Designing a nanobody against phosphomevalonate dehydratase

The target is phosphomevalonate dehydratase from unclassified Theionarchaea, possibly a single domain of it: MKVEGKEVLVGKAEGIAVVTEQPVNFLAAYSRNLALPWKTGRISDNRHELYGEDLRTAILVMPCCSGSTGGGVFLLEAIRKGIAPRGIVTAEVDTLLVSGAVLAEMWLEERRLPPIVECPDILSCVSTGDWIKIERECIEICSSTGD

The starting nanobody, numbered sequentially rather than by an antibody scheme: QVQLQESGGGLVAAGGSLRLSCAASGNIDNILTMGWYRQAPGKERELVASIAIFDITTYADSVKGRFTISRDNAKNTVYLAMASLKPEDTAVYYCAARDVYNFGKDVYNPDNWDYWGQGTQVTVSS

Predicted complex (target, then binder):
């Protein structure tokens, strides 16, 4: 199954989908792990259903961001430290996500930035465990159930 | 379910120094900001110092230059180094912690702090 979205951060990645219908607060999700001397990709927001999940090898599929205006900076820092998701597909993009993406493109010299794509219908198309391939605006979904 | 345990209080002469410690335990993953409040007899609790992620600090005007807040994230412990102590510093000192969901709210308002220690007495003799 192939769908198209709108590029927020240009990139290419593939991985196992981790789907949540709960908005992601990137400040809460990563700030604990960014403050530690060792690095883990585990979501540290103990109020989120993905608490404890390590997303470094996953494509995060989410409805939108939540939280404070600083959330984009924490996503940027997670990208810089290599603990962010391999890619992100969001149903709705907001200023928090855009600010992180813009800063990543401007300030990070890393050529393999994780793609971030907006796709309004994505939550109806993907289940956790599906394989997702992102190439620019194109999202390819391979169902784990053999569809 | 966060627990905060203070230590290091006591009696000290004016001009002296003390170092308070506060260890956080329990379900602490959402705790990013910790700090110290104090309450003297007959007064309301007031902020002394706070420390947020990336070591961003805030100090009450009355303690600037004399007190230093710091923390060890690996030990989940915050410290208050108090120097040049004055009799007006005499109070019960409370460790406090904020859940990340209160990030950005006014640290001078005690209602914006989610967890509190039992308090430790600091007495500065003249």
């Amino acid at each position: 199954m192939k769908v198209e979205g709108k590029e927020v951060l240009v990139g290419k990645a593939e991985g196992i989908a981790v789907v949540t219908e709960q908005p992601v607060n990137f400040l809460a999700a990563y700030s604990r792990n960014l403050a530690l001397p060792w690095k883990t990709g585990r979501i540290s927001d103990n109020r989120h259903e993905l608490y404890g999940e390590d997303l470094r090898t996953a494509i995060l599929v989410m409805p939108c961001c939540s939280g404070s205006t600083g959330g984009g900076v924490f996503l940027l820092e997670a990208i810089r430290k290599g603990i962010a998701p391999r890619g992100i597909v969001t149903a709705e993009v907001d200023t928090l996500l855009v600010s992180g993406a813009v800063l990543a493109e401007m300030w990070l010299e890393e050529r393999r930035l994780p793609p971030i794509v907006e796709c309004p219908d994505i939550l109806s198309c993907v289940s956790t465990g599906d394989w997702i391939k992102i190439e620019r605006e194109c999202i390819e979904i391979c169902s784990s159930t053999g569809d | 379910q966060v627990q905060l345990q203070e230590s290091g209080g006591g009696l000290v002469a004016a001009g002296g120094s003390l170092r308070l410690s506060c260890a956080a335990s329990g379900n602490i993953d959402n705790i990013l900001t910790m700090g110290w409040y104090r309450q003297a007899p007959g007064k309301e609790r007031e902020l002394v110092a706070s420390i947020a992620i990336f070591d961003i600090t805030t100090y009450a005007d009355s303690v600037k230059g004399r007190f230093t807040i710091s923390r060890d994230n690996a030990k989940n412990t915050v410290y208050l180094a108090m120097a040049s102590l004055k009799p007006e510093d005499t109070a019960v000192y409370y460790c406090a912690a904020r859940d990340v969901y209160n990030f950005g709210k006014d640290v001078y308002n005690p209602d914006n702090w989610d967890y509190w220690g039992q308090g430790t007495q600091v007495t500065v003799s003249s």

Every structure and effect described here comes from computer prediction, with nothing measured in a laboratory.

1. What happens when the nanobody takes T57A in CDR2 together with R98M in CDR3? Result: predicted affinity rises. Neither position touches the target steadily, before or after. Elsewhere, binder I53 stops packing against target A35, and binder N73 loses its hydrogen bond to that residue's backbone. These contacts do not explain the gain, and neither change can be credited alone. Both are carried forward in the parent sequence, the best design so far.

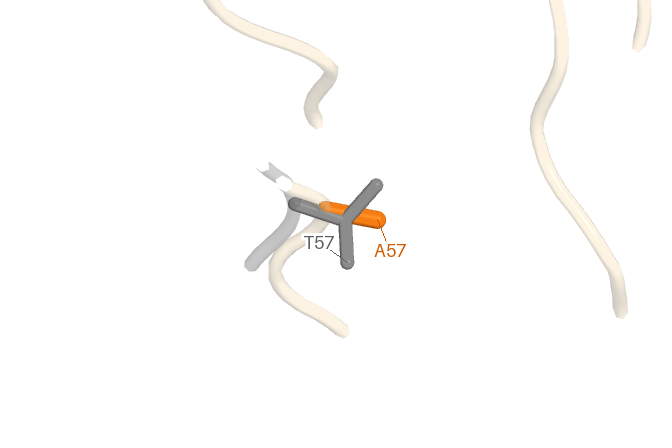
T57A, with no target residue near enough to draw; close-ups show old side chains in gray, new ones in orange and target residues in blue. Dashes in these pictures mark polar contacts in a single prediction; a bond that most other predictions lack is treated as absent in the text.

2. How does N30H, in CDR1, compare with the parent sequence? Result: predicted affinity falls sharply. Binder N30 hydrogen-bonds to target D45 and N46, including the N46 backbone, and packs against N46. The mutant has no reliable pose from which to read new contacts. Histidine can form hydrogen bonds too, but its larger ring probably cannot reproduce the amide's geometry against this target loop.

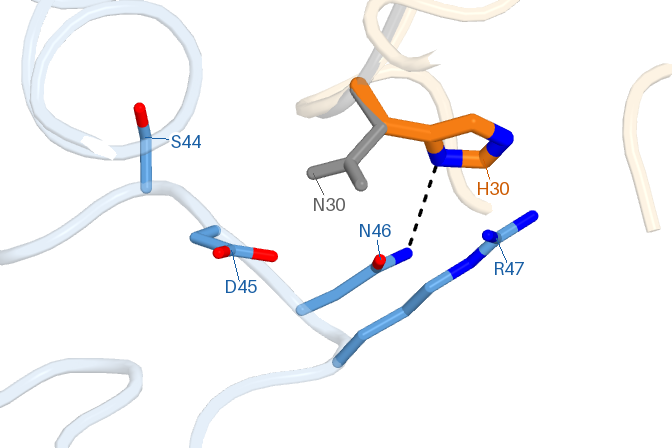
N30H beside target S44, D45, N46 and R47.

3. What about D29M, one position earlier in CDR1? Result: there is a steep fall in predicted affinity. Binder D29 forms a salt bridge with target R32, hydrogen-bonds to target Y51, and packs against S44 and Y51. With methionine, the nanobody cannot be placed with confidence. Losing the carboxylate, which serves both polar partners at once, is the likely cause.

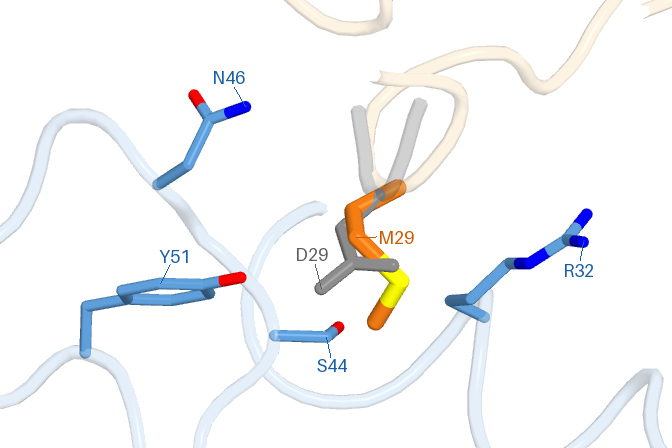
D29M with target R32, S44, N46 and Y51.

4. Suppose N27P in CDR1 is paired with Y101F in CDR3? Result: predicted affinity falls a long way, and no dependable complex emerges. Binder N27 packs against and hydrogen-bonds to target N46, while binder Y101 packs against target A28, D45 and R47 and hydrogen-bonds to D45. Proline removes an amide and constrains the backbone; phenylalanine keeps the ring but lacks the hydroxyl. Either change, or both, could be responsible.

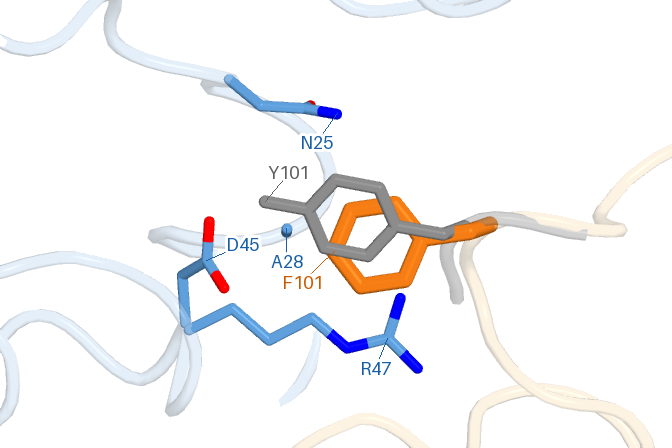
Y101F near target N25, A28, D45 and R47.

5. What follows from combining D29G with Y101W? Result: the mutant's predicted affinity falls heavily, and its pose is uncertain. Glycine leaves no side chain to pair with target R32 and Y51. Tryptophan remains aromatic, but it is bulkier than tyrosine and has no hydroxyl to offer target D45. With two polar contact sites altered together, the loss cannot be divided between them.

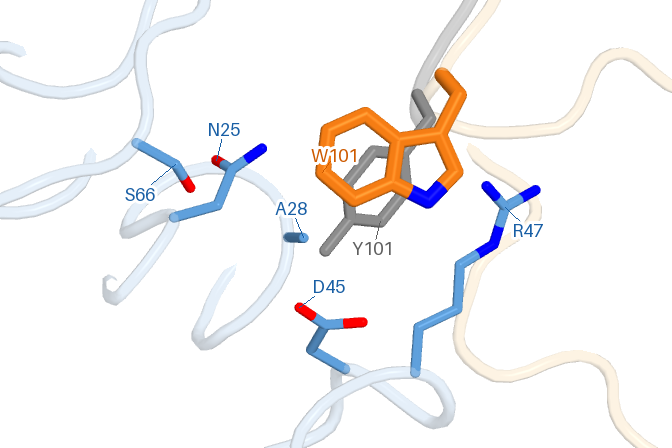
Y101W laid onto the parent's pose, with target N25, A28, D45, R47 and S66.

6. Does L32V, in CDR1, make a difference? Result: predicted affinity is essentially unchanged. Binder L32 packs against S31 in a target helix, whereas the shorter valine only grazes it. That particular leucine contact therefore seems to contribute little. The parent sequence keeps L32.

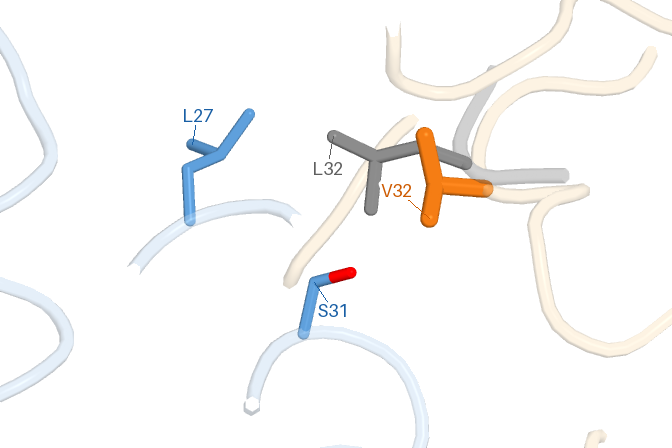
L32V next to target L27 and S31.

7. How does the nanobody fare with D99G and F103M, both in CDR3? Result: a large fall in predicted affinity follows, with no trustworthy pose. In the parent sequence, binder D99 makes a salt bridge with target R47, and binder F103 packs against target L27. Glycine removes the charge and may loosen the loop, while methionine replaces a flat ring with a flexible chain. Their separate effects are unknown.

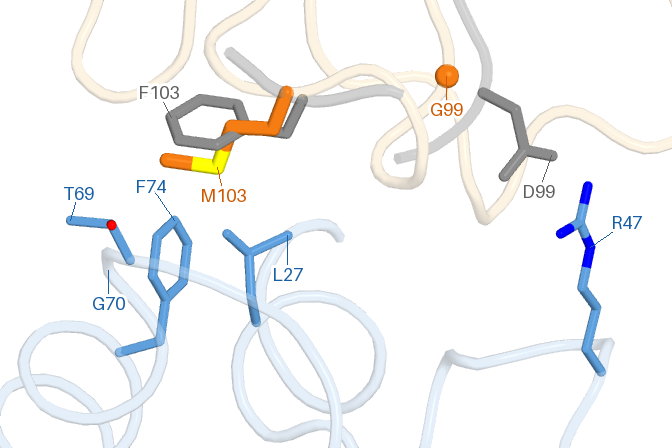
D99G and F103M with target L27, R47, T69, G70 and F74.

8. What if the nanobody receives two arginines, L32R and Y101R? Result: predicted affinity falls far below that of the parent sequence. The old side chains pack against target S31 and against target A28, D45 and R47, respectively; the new ones cannot be located reliably. Added positive charge may suit poorly a surface that already carries the target's own R32 and R47, though this mutant separates neither the two changes nor charge from shape.

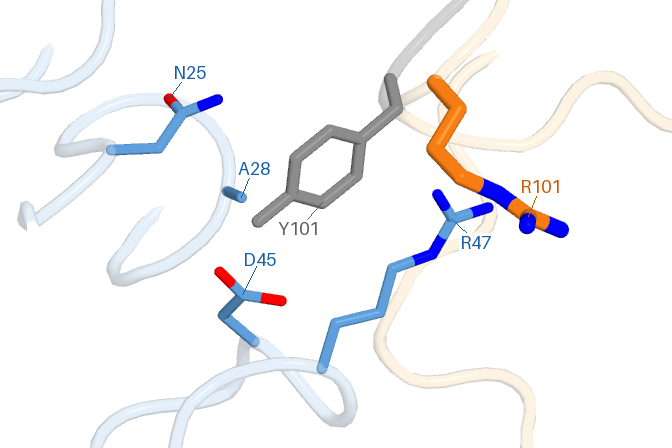
Y101R laid onto the parent's pose, among target N25, A28, D45 and R47.

9. What does L32Y do? Result: predicted affinity rises. Tyrosine packs against target S31, as leucine does, so the visible differences lie with its neighbours. Binder N30 now packs against target D45, and binder I53 gains target R32 and A35 while giving up F74. The larger ring may help seat CDR1 and CDR2 against the target. Y32 joins the parent sequence.

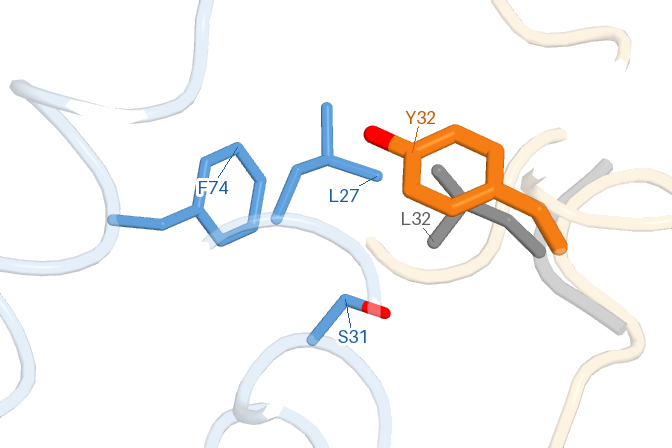
L32Y with target L27, S31 and F74.

10. And D99E, which lengthens an acidic side chain by one carbon? Result: predicted affinity falls. The salt bridge to target R47 survives, and binder framework residue A74 gains a contact with target P37. However, binder N30 loses both its hydrogen bond and its packing with target D45. The extra length may shift the nanobody enough to disturb CDR1, so the parent sequence retains D99.

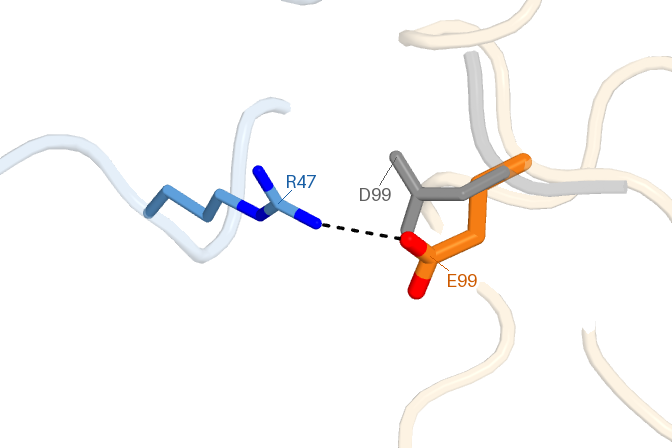
D99E and target R47.

11. What is the effect of A52D, in CDR2? Result: the mutant shows a rise in predicted affinity. Neither alanine nor aspartate makes a lasting contact with the target, so the contacts offer no explanation. An indirect effect on the adjacent binder residues I53 and F54 is conceivable but unproven. D52 is carried into the parent sequence.

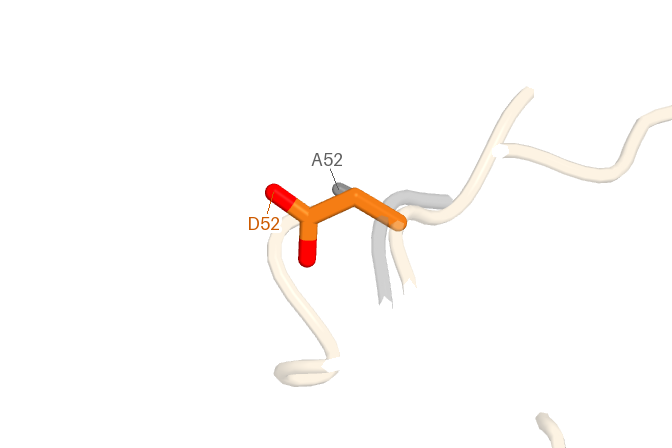
A52D, with no target residue close enough to be shown.

12. What comes of Y32L together with I53L in CDR2? Result: predicted affinity falls. Leucine at binder position 32 makes only a glancing contact with target S31. Binder L53 keeps the isoleucine's contacts with target R32 and A35 and adds S31. In the framework, N73 loses its hydrogen bond to the target A35 backbone, a bond the parent sequence has by now regained, and A74 loses target W38. Undoing the helpful L32Y could account for the fall, leaving the effect of I53L unclear.

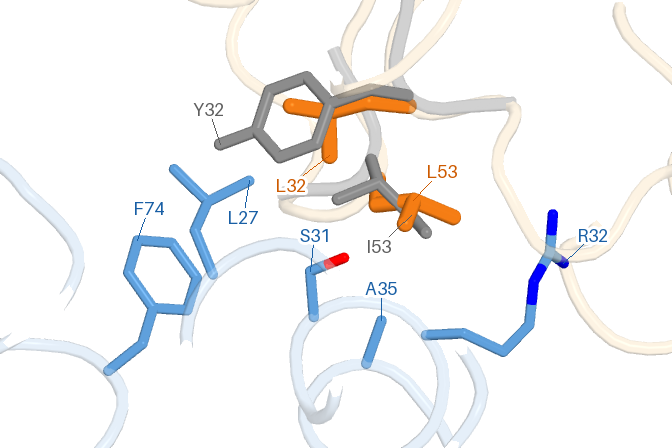
Y32L and I53L with target L27, S31, R32, A35 and F74.

13. How do N30S and Y32D work out together in CDR1? Result: predicted affinity falls steeply, and no convincing pose is found. Serine is polar but shorter than asparagine, and may not reach both target D45 and N46. Aspartate puts a small charged group where a large ring lies against target S31. Either change could unsettle the loop.

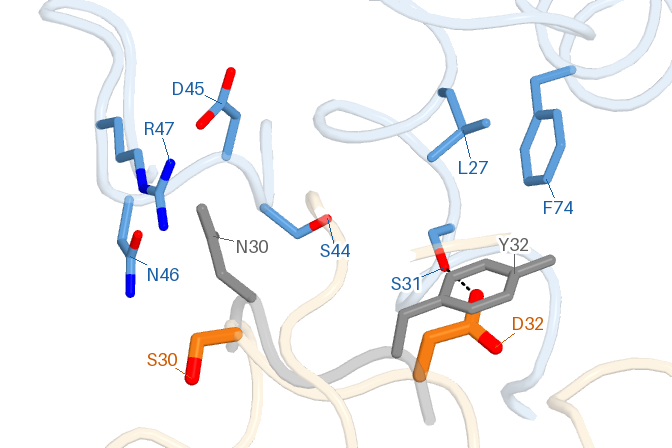
N30S and Y32D with target L27, S31, S44, D45, N46, R47 and F74.

14. What about N30I combined with Y101T? Result: this pair brings a severe fall in predicted affinity and leaves the binding mode unresolved. Both original residues hydrogen-bond to target D45. Isoleucine's side chain cannot form such a bond, and threonine, despite its hydroxyl, lacks tyrosine's reach and its broad face for target A28 and R47. Weakening both approaches to D45 is a plausible cause, though neither change is isolated.

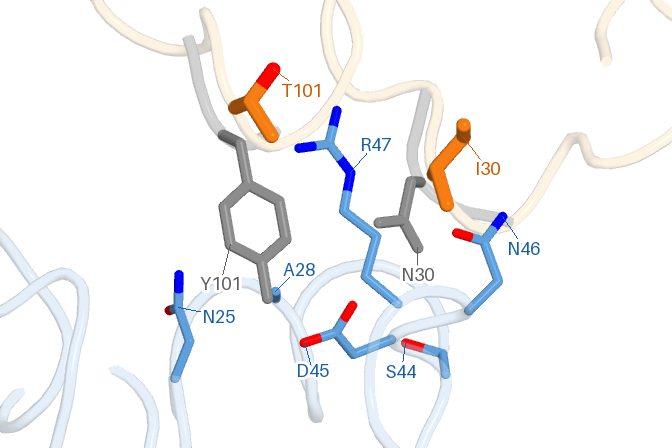
N30I and Y101T laid onto the parent's pose, with target N25, A28, S44, D45, N46 and R47.

15. What does Y101R do on its own? Result: predicted affinity falls sharply, with no credible placement of the nanobody. Arginine could in principle pair with target D45, but it would also bring positive charge beside target R47 and give up the ring that packs there and against A28. Every mutant replacing Y101 fares badly in the predictions, which suggests that ring and hydroxyl both matter, although only arginine is tested alone.

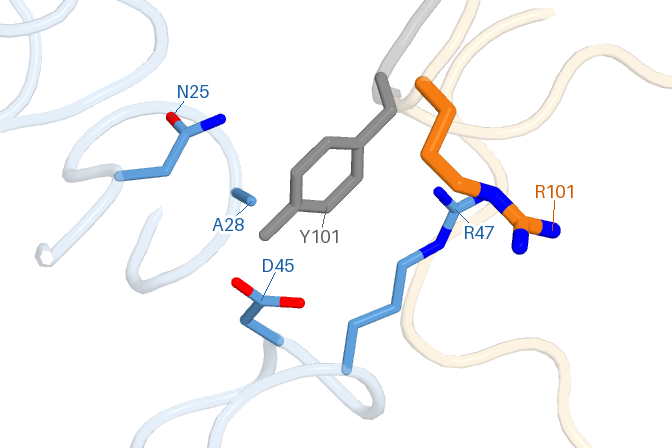
Y101R laid onto the parent's pose, beside target N25, A28, D45 and R47.

16. Where does Y32A leave the nanobody? Result: predicted affinity falls by a wide margin. Alanine has no steady contact with the target, and the losses extend into CDR2: binder I53 leaves target R32, and binder F54 leaves target S31 and L34. Given that valine matches leucine and tyrosine surpasses it, the ring probably earns its place by supporting neighbouring contacts as well as touching S31.

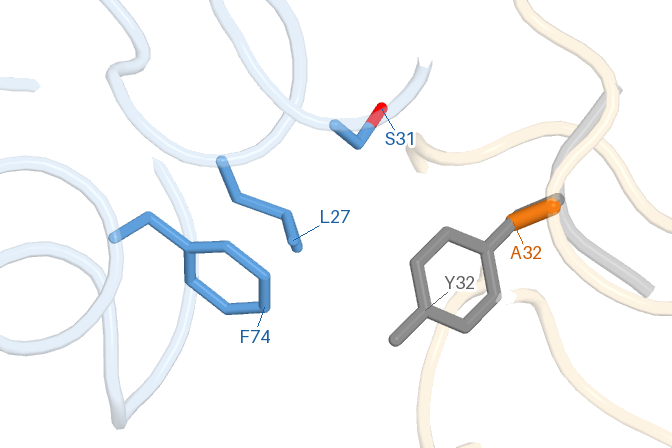
Y32A near target L27, S31 and F74.

17. How does D29L compare with the parent sequence? Result: a large fall in predicted affinity comes with an unreliable pose. Leucine branches much as aspartate does, but it can make neither the salt bridge to target R32 nor the hydrogen bond to target Y51. Together with D29M, this suggests that hydrophobic packing cannot replace the carboxylate.

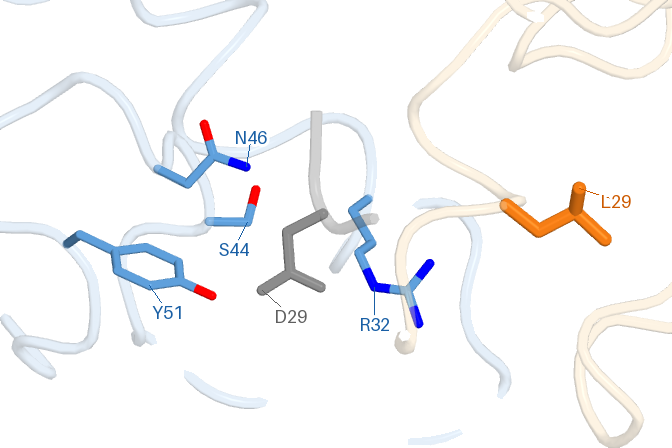
D29L laid onto the parent's pose, with target R32, S44, N46 and Y51.

The best design overall is mutant 11, which carries L32Y, A52D, T57A and R98M. It has a confidently modelled interface and a predicted affinity far above that of the starting nanobody.

Its sequence: QVQLQESGGGLVAAGGSLRLSCAASGNIDNIYTMGWYRQAPGKERELVASIDIFDIATYADSVKGRFTISRDNAKNTVYLAMASLKPEDTAVYYCAAMDVYNFGKDVYNPDNWDYWGQGTQVTVSS

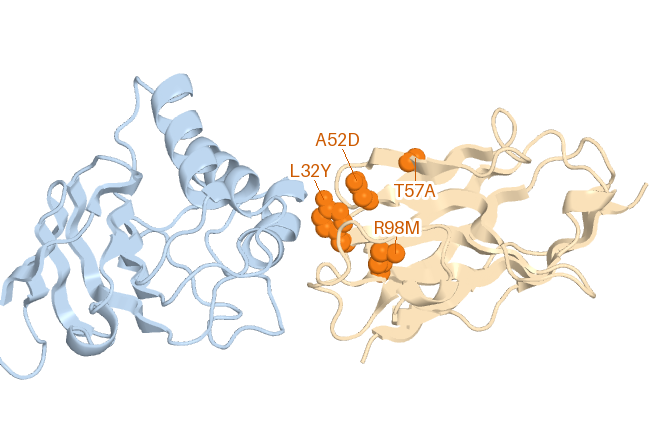
The final complex, with the target in pale blue, the nanobody in pale orange and side chains that differ from the start as orange spheres.

What does this target want from a binder? The predictions favor a closely fitted polar network. Binder D29 supplies a carboxylate for target R32 and Y51, N30 a compact amide for target D45 and N46, and Y101 a ring and hydroxyl for target A28, D45 and R47. At binder position 99, the shorter acid is the preferred partner for target R47. Binder N27 also hydrogen-bonds to target N46, though it is never changed alone.

Against the target's helices, the predictions favor tyrosine at binder position 32, on target S31. Hydrophobic side chains complete this face of the model, with their individual importance untested: binder I53 on target R32 and A35, F54 on S31, L34, A35 and F74, V100 on L27 and A28, and F103 on L27. Binder D52 and the A57 and M98 pair are favored without any steady target contact.

The changes to avoid, on these predictions, are hydrophobic replacements for binder D29, histidine at 30, alanine at 32, glutamate at 99 and arginine at 101.